# Shaping a minibinder for a ribosomal-protein-alanine acetyltransferase

The target, ribosomal-protein-alanine acetyltransferase from Luminiphilus syltensis: MPQAAIRRCRLDQDFAGINVLSAEGDGPSASFLQQLYDSGACHSWVVCDDGDDLVAMIWVTLVLEEADVVDLRVAERLRGRGIGKQLLAASLQALRRLGMERCLLEVRESNRAARHLYAGLGFVETGRRRDYYPLAGGREDAILMAFTLEATDSSPG

The starting binder, 64 residues long: MTDEERKERIEEVLKEVIEEYERNPDSMGTSFIRFIIRLAEKYGLDGEEAIFIKKVFREYRKKQ

A model of the two together, with the target as the first chain:
């Protein structure tokens, strides 16, 4: 499996790609992600393909000791190749170096692939928010998951 | 939007966040950022205001 070329988001360079990825789902708008970035409390990493097209992004807010995944997206045509896993794993390493104690996320109950991916990285389920996500013909629950960045007696990386 | 309208909207979002927390208060460290962002967008608030609400909510949580 080829390794993803992960780098920090450069908003002025990446905004068009962010717009494209944001349009594929129910996450925050690209405009709102820019506002979070401009607030100074949000960090983002991206992956580009060989043609410099943006194919994945992760957005994380840092408030005190808590990091929250705001959005994690992989272009639909490239899902299932481990790109999202590599991106999240790299982000967790960066968050540990930044001194975060926890990384928190939420995911649709029906998104078994993402839940499996998160569990495989060491996220554990911490709660459930009923009827949270819209779904064709109804609503579905959100599964709330957390990763502990603080390890016993281990120094941050 | 006026400063007074903005304050009222921030208070309404915070109220809804607290209500959601109280429905399931035994969850330690559950994420509320996506919930806050959805409400902020609904109420016409920006990303700085969403972060502010997150901070205020964290202080509320600590006092419980």
């Amino acid at each position: 499996m080829p390794q993803a070329a992960i780098r920090r988001c450069r908003l002025d360079q990446d905004f068009a790609g962010i717009n494209v990825l944001s349009a594929e789902g129910d996450g925050p708008s690209a405009s709102f992600l820019q506002q979070l970035y401009d607030s100074g409390a949000c960090h983002s990493w991206v992956v580009c393909d060989d043609g410099d097209d943006l194919v994945a992004m992760i957005w994380v807010t840092l408030v005190l000791e808590e990091a929250d995944v705001v959005d994690l997206r992989v272009a639909e045509r490239l899902r299932g190749r481990g790109i999202g896993k590599q991106l999240l794993a790299a982000s967790l390493q960066a968050l540990r170096r930044l001194g975060m104690e926890r990384c928190l996320l939420e995911v649709r109950e029906s998104n078994r692939a993402a839940r499996h991916l998160y569990a495989g990285l060491g996220f554990v389920e911490t709660g459930r928010r009923r009827d949270y996500y819209p779904l064709a013909g109804g609503r579905e629950d959100a599964i709330l998951m957390a990763f502990t960045l603080e390890a016993t007696d281990s120094s941050p990386g | 939007m006026t400063d007074e309208e903005r304050k009222e909207r921030i208070e309404e979002v915070l109220k809804e966040v607290i209500e959601e927390y109280e429905r399931n208060p035994d969850s330690m460290g559950t994420s509320f950022i996506r919930f806050i962002i959805r409400l902020a967008e609904k109420y016409g608030l920006d990303g700085e205001e969403a972060i502010f609400i997150k901070k205020v909510f964290r202080e509320y949580r600590k006092k419980q």

The site combines a greasy surface (target F32, L36, V63, V70), an acidic patch (target E65, E66, D68) and a flank carrying target R129 and Y132. The binder meets it mainly through helices 2 and 3 and the loop before helix 2.

Every structure and outcome here is computed, not measured. Each problem is one trial, in which substitutions are made in the binder and compared with the best design so far, initially the starting one.

## The loop and the helical faces

Problem 1. Binder S31 hydrogen-bonds to target D68 and R129, F35 rests on target Y132, and R58 pairs with target E65. Does S31D+F35L+R58L at least equal the starting design?

Solution. Yes, it is predicted to roughly match it, and is not kept. L35 preserves the Y132 contact and L58 lies against target V63 and L64, perhaps offsetting the repulsion D31 meets from target E66, D68 and E106.

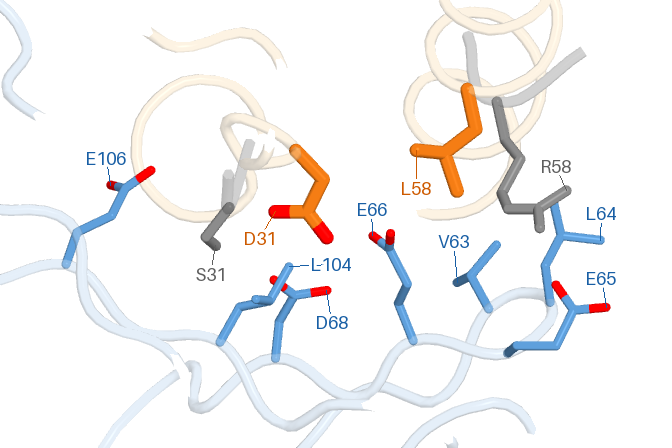
S31D and R58L near target V63, L64, E65 and D68, with old side chains gray, new ones orange and target residues blue. Here and below, any dashes link polar atoms that lie close in one sampled model; the text follows the consensus of the predictions, so the two can differ.

Problem 2. Binder E48 touches target S39, and A50 sits against target F32. Would you expect E48F+A50E to loosen the hold?

Solution. Yes, the predicted hold is far looser, with no reliable binding pose. Pressing a charged glutamate against an aromatic ring is a plausible cause, though F48 may contribute.

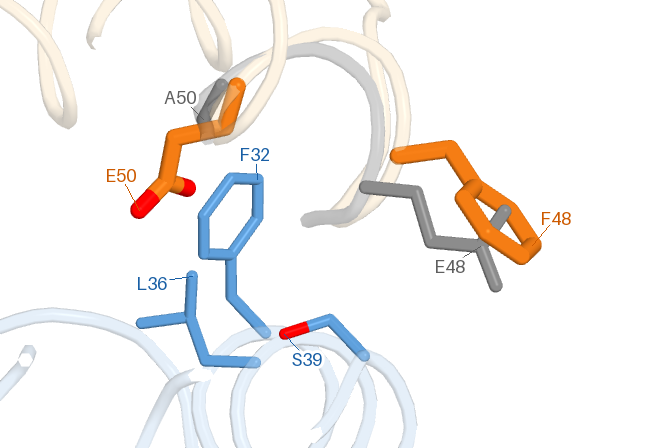
E48F and A50E, laid onto the earlier pose, near target F32, L36 and S39.

Problem 3. Binder T30 contacts target T126 and L144, R38 grazes target Y132, and A40 meets target F32. Does T30Y+R38W+A40I leave the target bound more firmly?

Solution. No, far less firmly in the prediction, which finds no dependable pose. All three side chains grow, so crowding is possible.

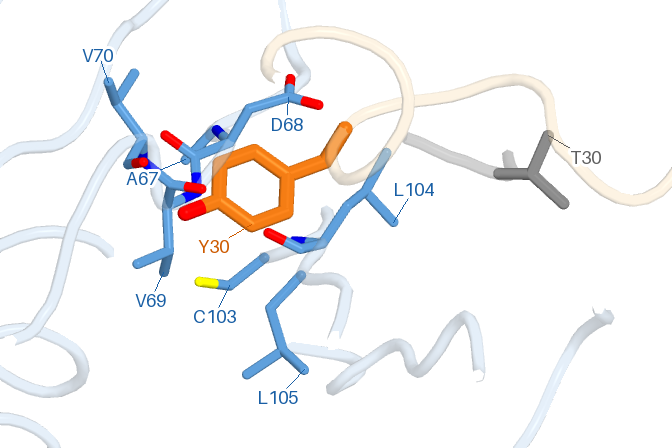
T30Y, laid onto the earlier pose, near target D68, V70 and L104.

Problem 4. Binder E20 forms a salt bridge with target R129, while A40 lies against target F32. Does E20D+A40Q compromise binding?

Solution. Yes, severely, the prediction suggests, and the pose is again uncertain. Aspartate has less reach, and glutamine brings a polar group to a greasy spot; either could matter.

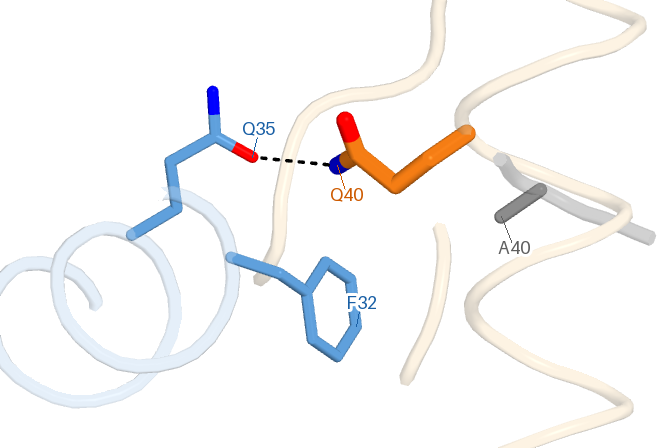
A40Q beside target F32 and Q35.

## Around target R129 and V70

Problem 5. Binder loop residues N24 and M28 only brush target R128 and T126, respectively. Estimate whether N24D+M28P improves, impairs or maintains binding.

Solution. It likely improves it, and both substitutions are carried forward. D24 makes a backbone hydrogen bond with target R129, while binder P28 has no lasting contact. Binder T30 gains contact with R129, and S31 with target E106. Proline may stiffen the loop and aspartate suit the basic surroundings, but their effects cannot be separated.

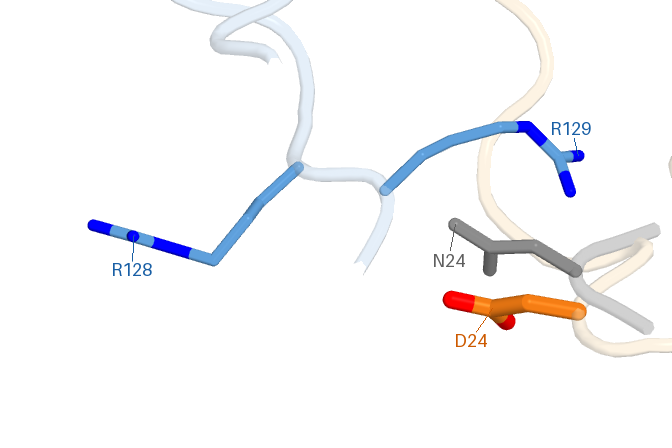
N24D beside target R128 and R129.

Problem 6. Binder S27 skims target R128, R129 and L144, and R34 lies on target V70, hydrogen-bonding to its backbone. Does S27K+R34Q clear the bar set by the new best design?

Solution. No, it is predicted to fall short. Q34 trades V70 for target E106 and Y133, K27 finds no stable partner, and binder T30 loses R129. A lysine near the target's arginines may disturb the loop.

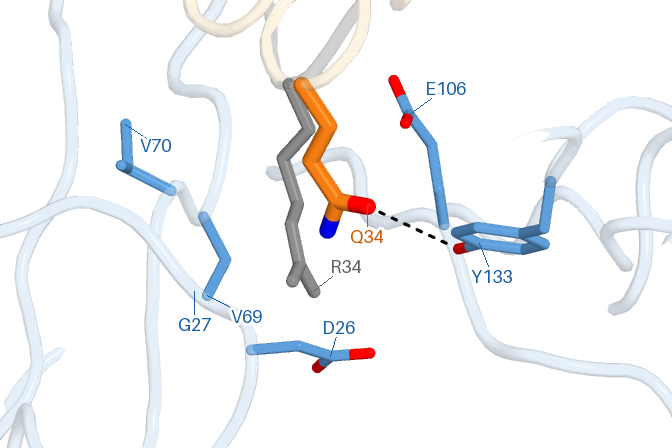
R34Q among target V70, E106 and Y133.

Problem 7. Binder E20 now holds target R129 by a salt bridge and a backbone hydrogen bond, and touches target Y132. Binder D46 grazes target F32 and Q35. Would you expect E20D+D46Q to loosen the hold?

Solution. Yes, the modelled hold loosens greatly. Q46 remains peripheral. D20 keeps only the salt bridge, and binder D24 and T30 lose their hydrogen bonds to R129. Together with trial 4, this suggests that glutamate's length matters as well as its charge.

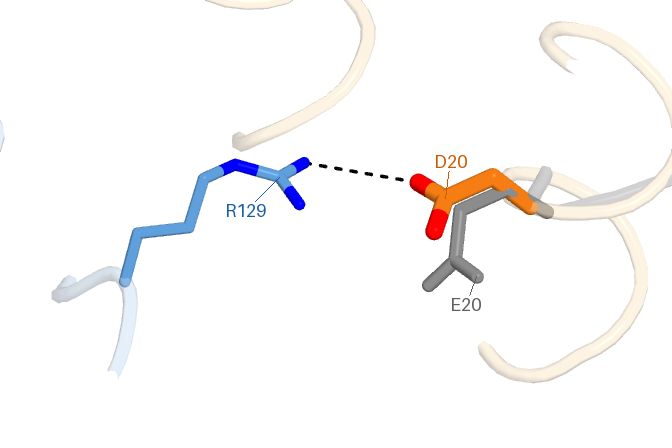
E20D at target R129, with the old binder laid onto the new pose.

## Along helices 2 and 3

Problem 8. Binder F35 rests on target Y132, and E48 on target S39. Is the target bound more firmly with F35Y+E48Y?

Solution. No, less firmly, as computed. Y35 keeps its partner and Y48 adds target D38, but binder I37 loses target L36 and the loop sheds contacts. A bulky ring at 48, also present in trial 2, may shift the binder.

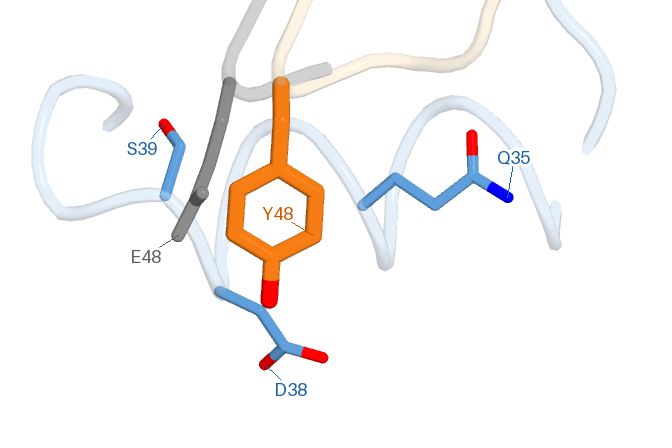
E48Y near target Q35, D38 and S39.

Problem 9. Binder A40 touches target F32, R58 pairs with target E65 and E66, and K62 has no regular partner. Does A40S+R58K+K62R compromise binding?

Solution. Yes, a large loss is predicted. S40 leaves target F32, K58 keeps the E66 bridge but not the E65 one, and R62 hardly reaches the target. Losing alanine's nonpolar contact is a possible cause.

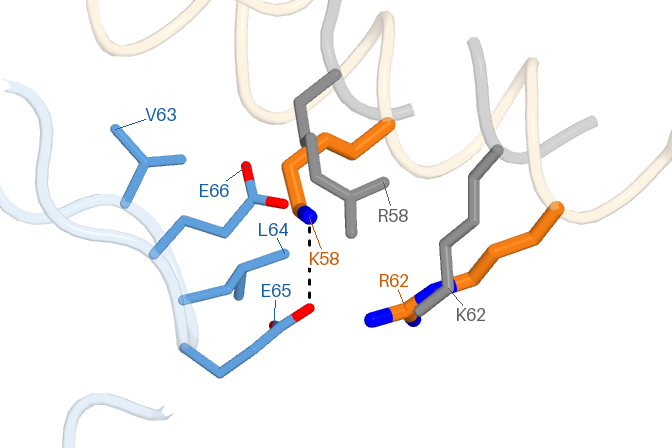
R58K and K62R near target L64, E65 and E66.

Problem 10. Binder A40 meets target F32, L45 brushes target F32 and Q35, and K55 lies against target V63. Is A40I+L45F+K55H likely to improve, impair or maintain binding?

Solution. It likely impairs it badly, leaving no trustworthy pose. Larger and more polar replacements for A40 have both accompanied steep declines, hinting at a tight nonpolar space, although A40 is never changed alone.

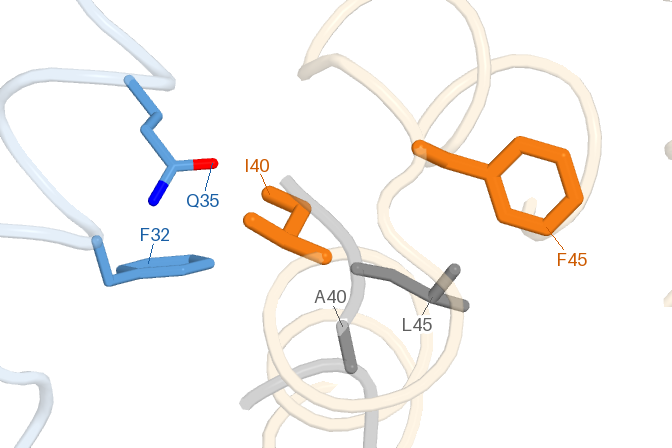
A40I and L45F beside target F32 and Q35.

Problem 11. Binder I37 nestles among target P28, F32, L36 and V70. Binder R58 pairs with target E65 and E66, and R61 with E66. Does I37L+R58N+R61E at least equal the best design so far?

Solution. No, its predicted binding falls short. L37 loses target P28, and neither N58 nor E61 forms a salt bridge. Removing both positive charges beside the acidic patch probably hurts.

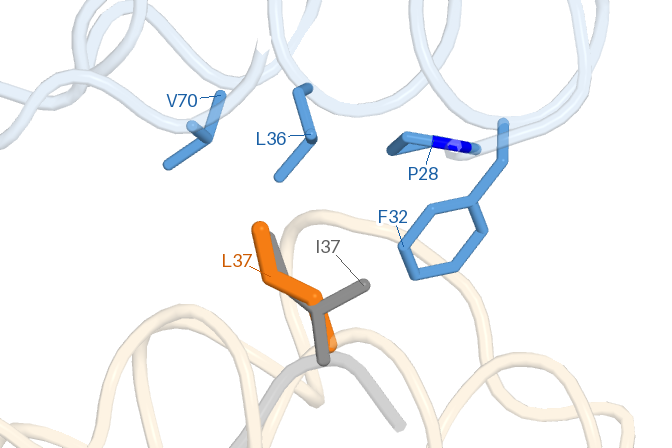
I37L among target P28, F32, L36 and V70.

Problem 12. Binder G29 skims target L104 and T126. Binder K54 touches target V63 and pairs with D68, while R58 pairs with target E65 and E66. Should G29D+K54L+R58K loosen the hold?

Solution. No, it is predicted to tighten it, and all three substitutions are carried forward. L54 keeps the V63 contact, K58 touches V63 and bridges target E66 and D68, and D29 stays marginal. Leucine seems to suit the valine while lysine takes over D68. R58K also appears in trial 9, so its value may depend on its neighbours.

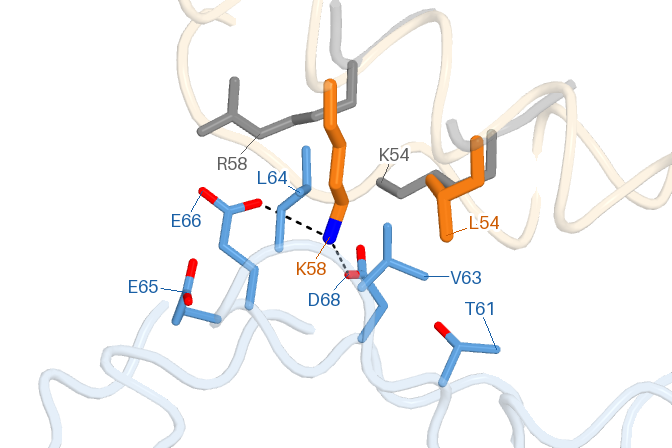
K54L and R58K near target V63, E66 and D68.

## The loop, helix 2 and the acidic patch

Problem 13. Binder T30 hydrogen-bonds to target R129 and touches L144. Binder F32 leans on R129, and E48 on target S39. Does T30M+F32P+E48D bind the target more firmly?

Solution. No, about as firmly in the prediction, so it is not kept. M30 lies against R129, D48 retains S39, and P32 loses contact. Backbone hydrogen bonds from binder Y21 and D24 to R129 may compensate.

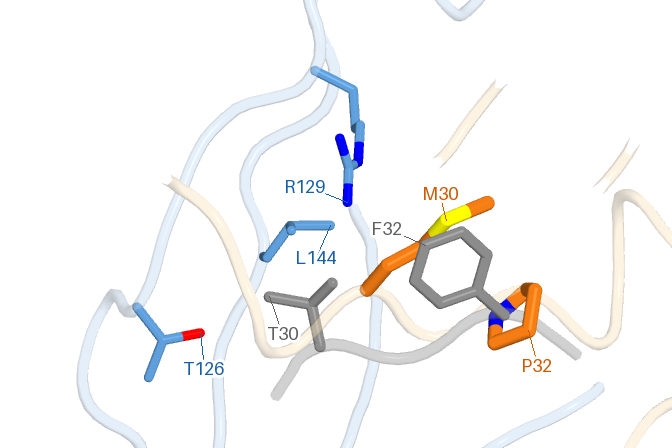
T30M and F32P near target T126, R129 and L144.

Problem 14. Binder R34 hydrogen-bonds to the target V70 backbone and now pairs with target E106; K62 lacks a steady partner. Does R34K+K62R compromise binding?

Solution. No, predicted binding is about level, and the best design so far stands. K34 makes only glancing contacts, but R62 bonds to the target L64 backbone and pairs with E65, plausibly balancing the loss.

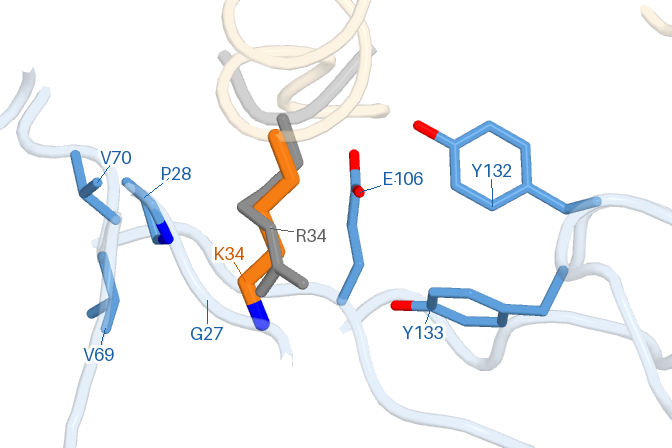
R34K near target V69, V70 and E106.

Problem 15. Binder F32 leans on target R129, and K58 bridges target E66 and D68. Estimate the effect of F32R+K58A on binding.

Solution. It likely impairs it severely, with no credible pose. R32 would face another arginine. Leucine at 58 was tolerated in trial 1, but K54 was still there to pair with D68; here neither lysine remains, which may also matter.

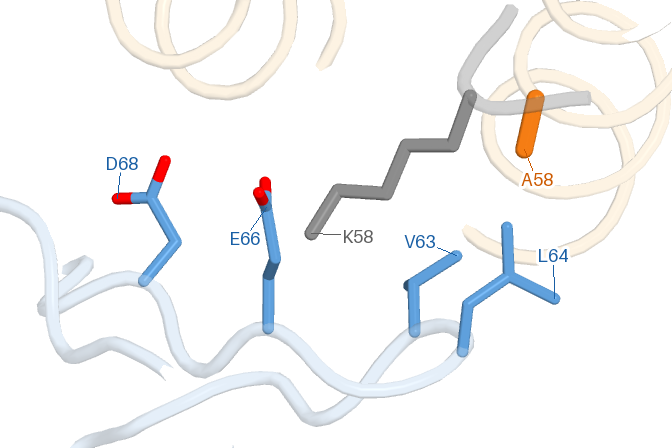
K58A near target V63, E66 and D68.

Problem 16. Binder S31 hydrogen-bonds to target D68 and R129 and touches L104 and L105. Binder F32 contacts R129, and L45 grazes target F32. Does S31G+F32E+L45A meet the standard of the best design so far?

Solution. No, it is predicted to fall short. E32 gains a salt bridge with R129 and A45 stays peripheral, but G31 gives up nearly all of serine's contacts. Glycine may leave the loop too flexible.

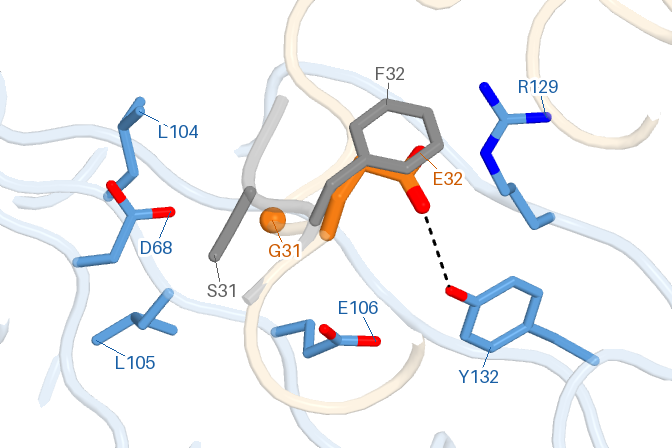
S31G and F32E near target D68, L104 and R129.

Problem 17. Binder R34 engages target V70 and E106, F35 rests on target Y132, and E48 touches target S39. Would you expect R34H+F35L+E48T to loosen the hold?

Solution. No, the modelled hold is about unchanged, and the variant is not kept. H34 hydrogen-bonds to E106 and the backbone of target V69 and V70, apparently standing in for arginine. L35 retains Y132, while T48 only brushes S39.

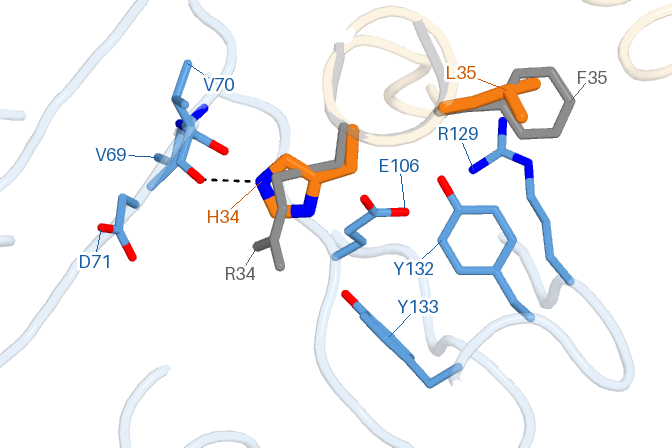
R34H and F35L near target V69, V70, E106 and Y132.

## What this target wants

The best design overall comes from trial 12 and carries N24D+M28P+G29D+K54L+R58K. It is predicted to bind far better than the starting design, with a confidently modelled interface.

Its sequence: MTDEERKERIEEVLKEVIEEYERDPDSPDTSFIRFIIRLAEKYGLDGEEAIFILKVFKEYRKKQ

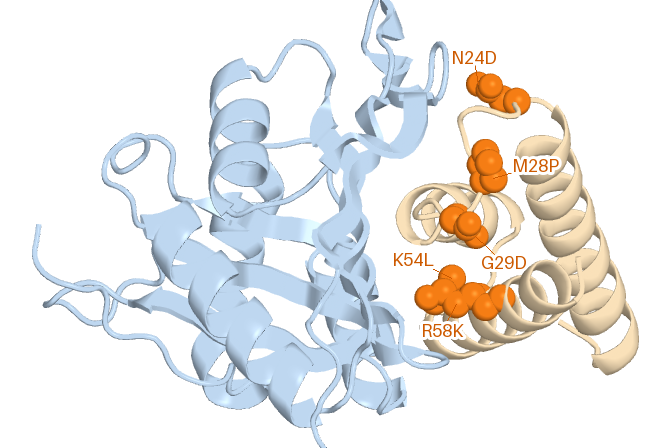
The final complex, with the target pale blue, the binder pale orange and side chains that differ from the start as orange spheres.

The predictions favor a nonpolar core: binder I33, I37 and I51 over target T61, V70, F32 and L36, small alanines at 40 and 50 by target F32, and L54 against target V63. They favor positive charge at binder 58 and 61, facing the target's acidic patch, and a long acid at 20 for target R129, supported by a loop with D24, P28 and S31.

Binder 34 accepts arginine or histidine near target V70 and E106, and 35 accepts phenylalanine or leucine against target Y132. Position 48 tolerates modest polar side chains.

Because the substitutions come in groups, the cautions are inferences. The predictions discourage shortening E20, replacing A40 or A50, putting an aromatic ring at 48 or glycine at 31, adding positive charge near target R129, and stripping it from the helix facing target E66 and D68.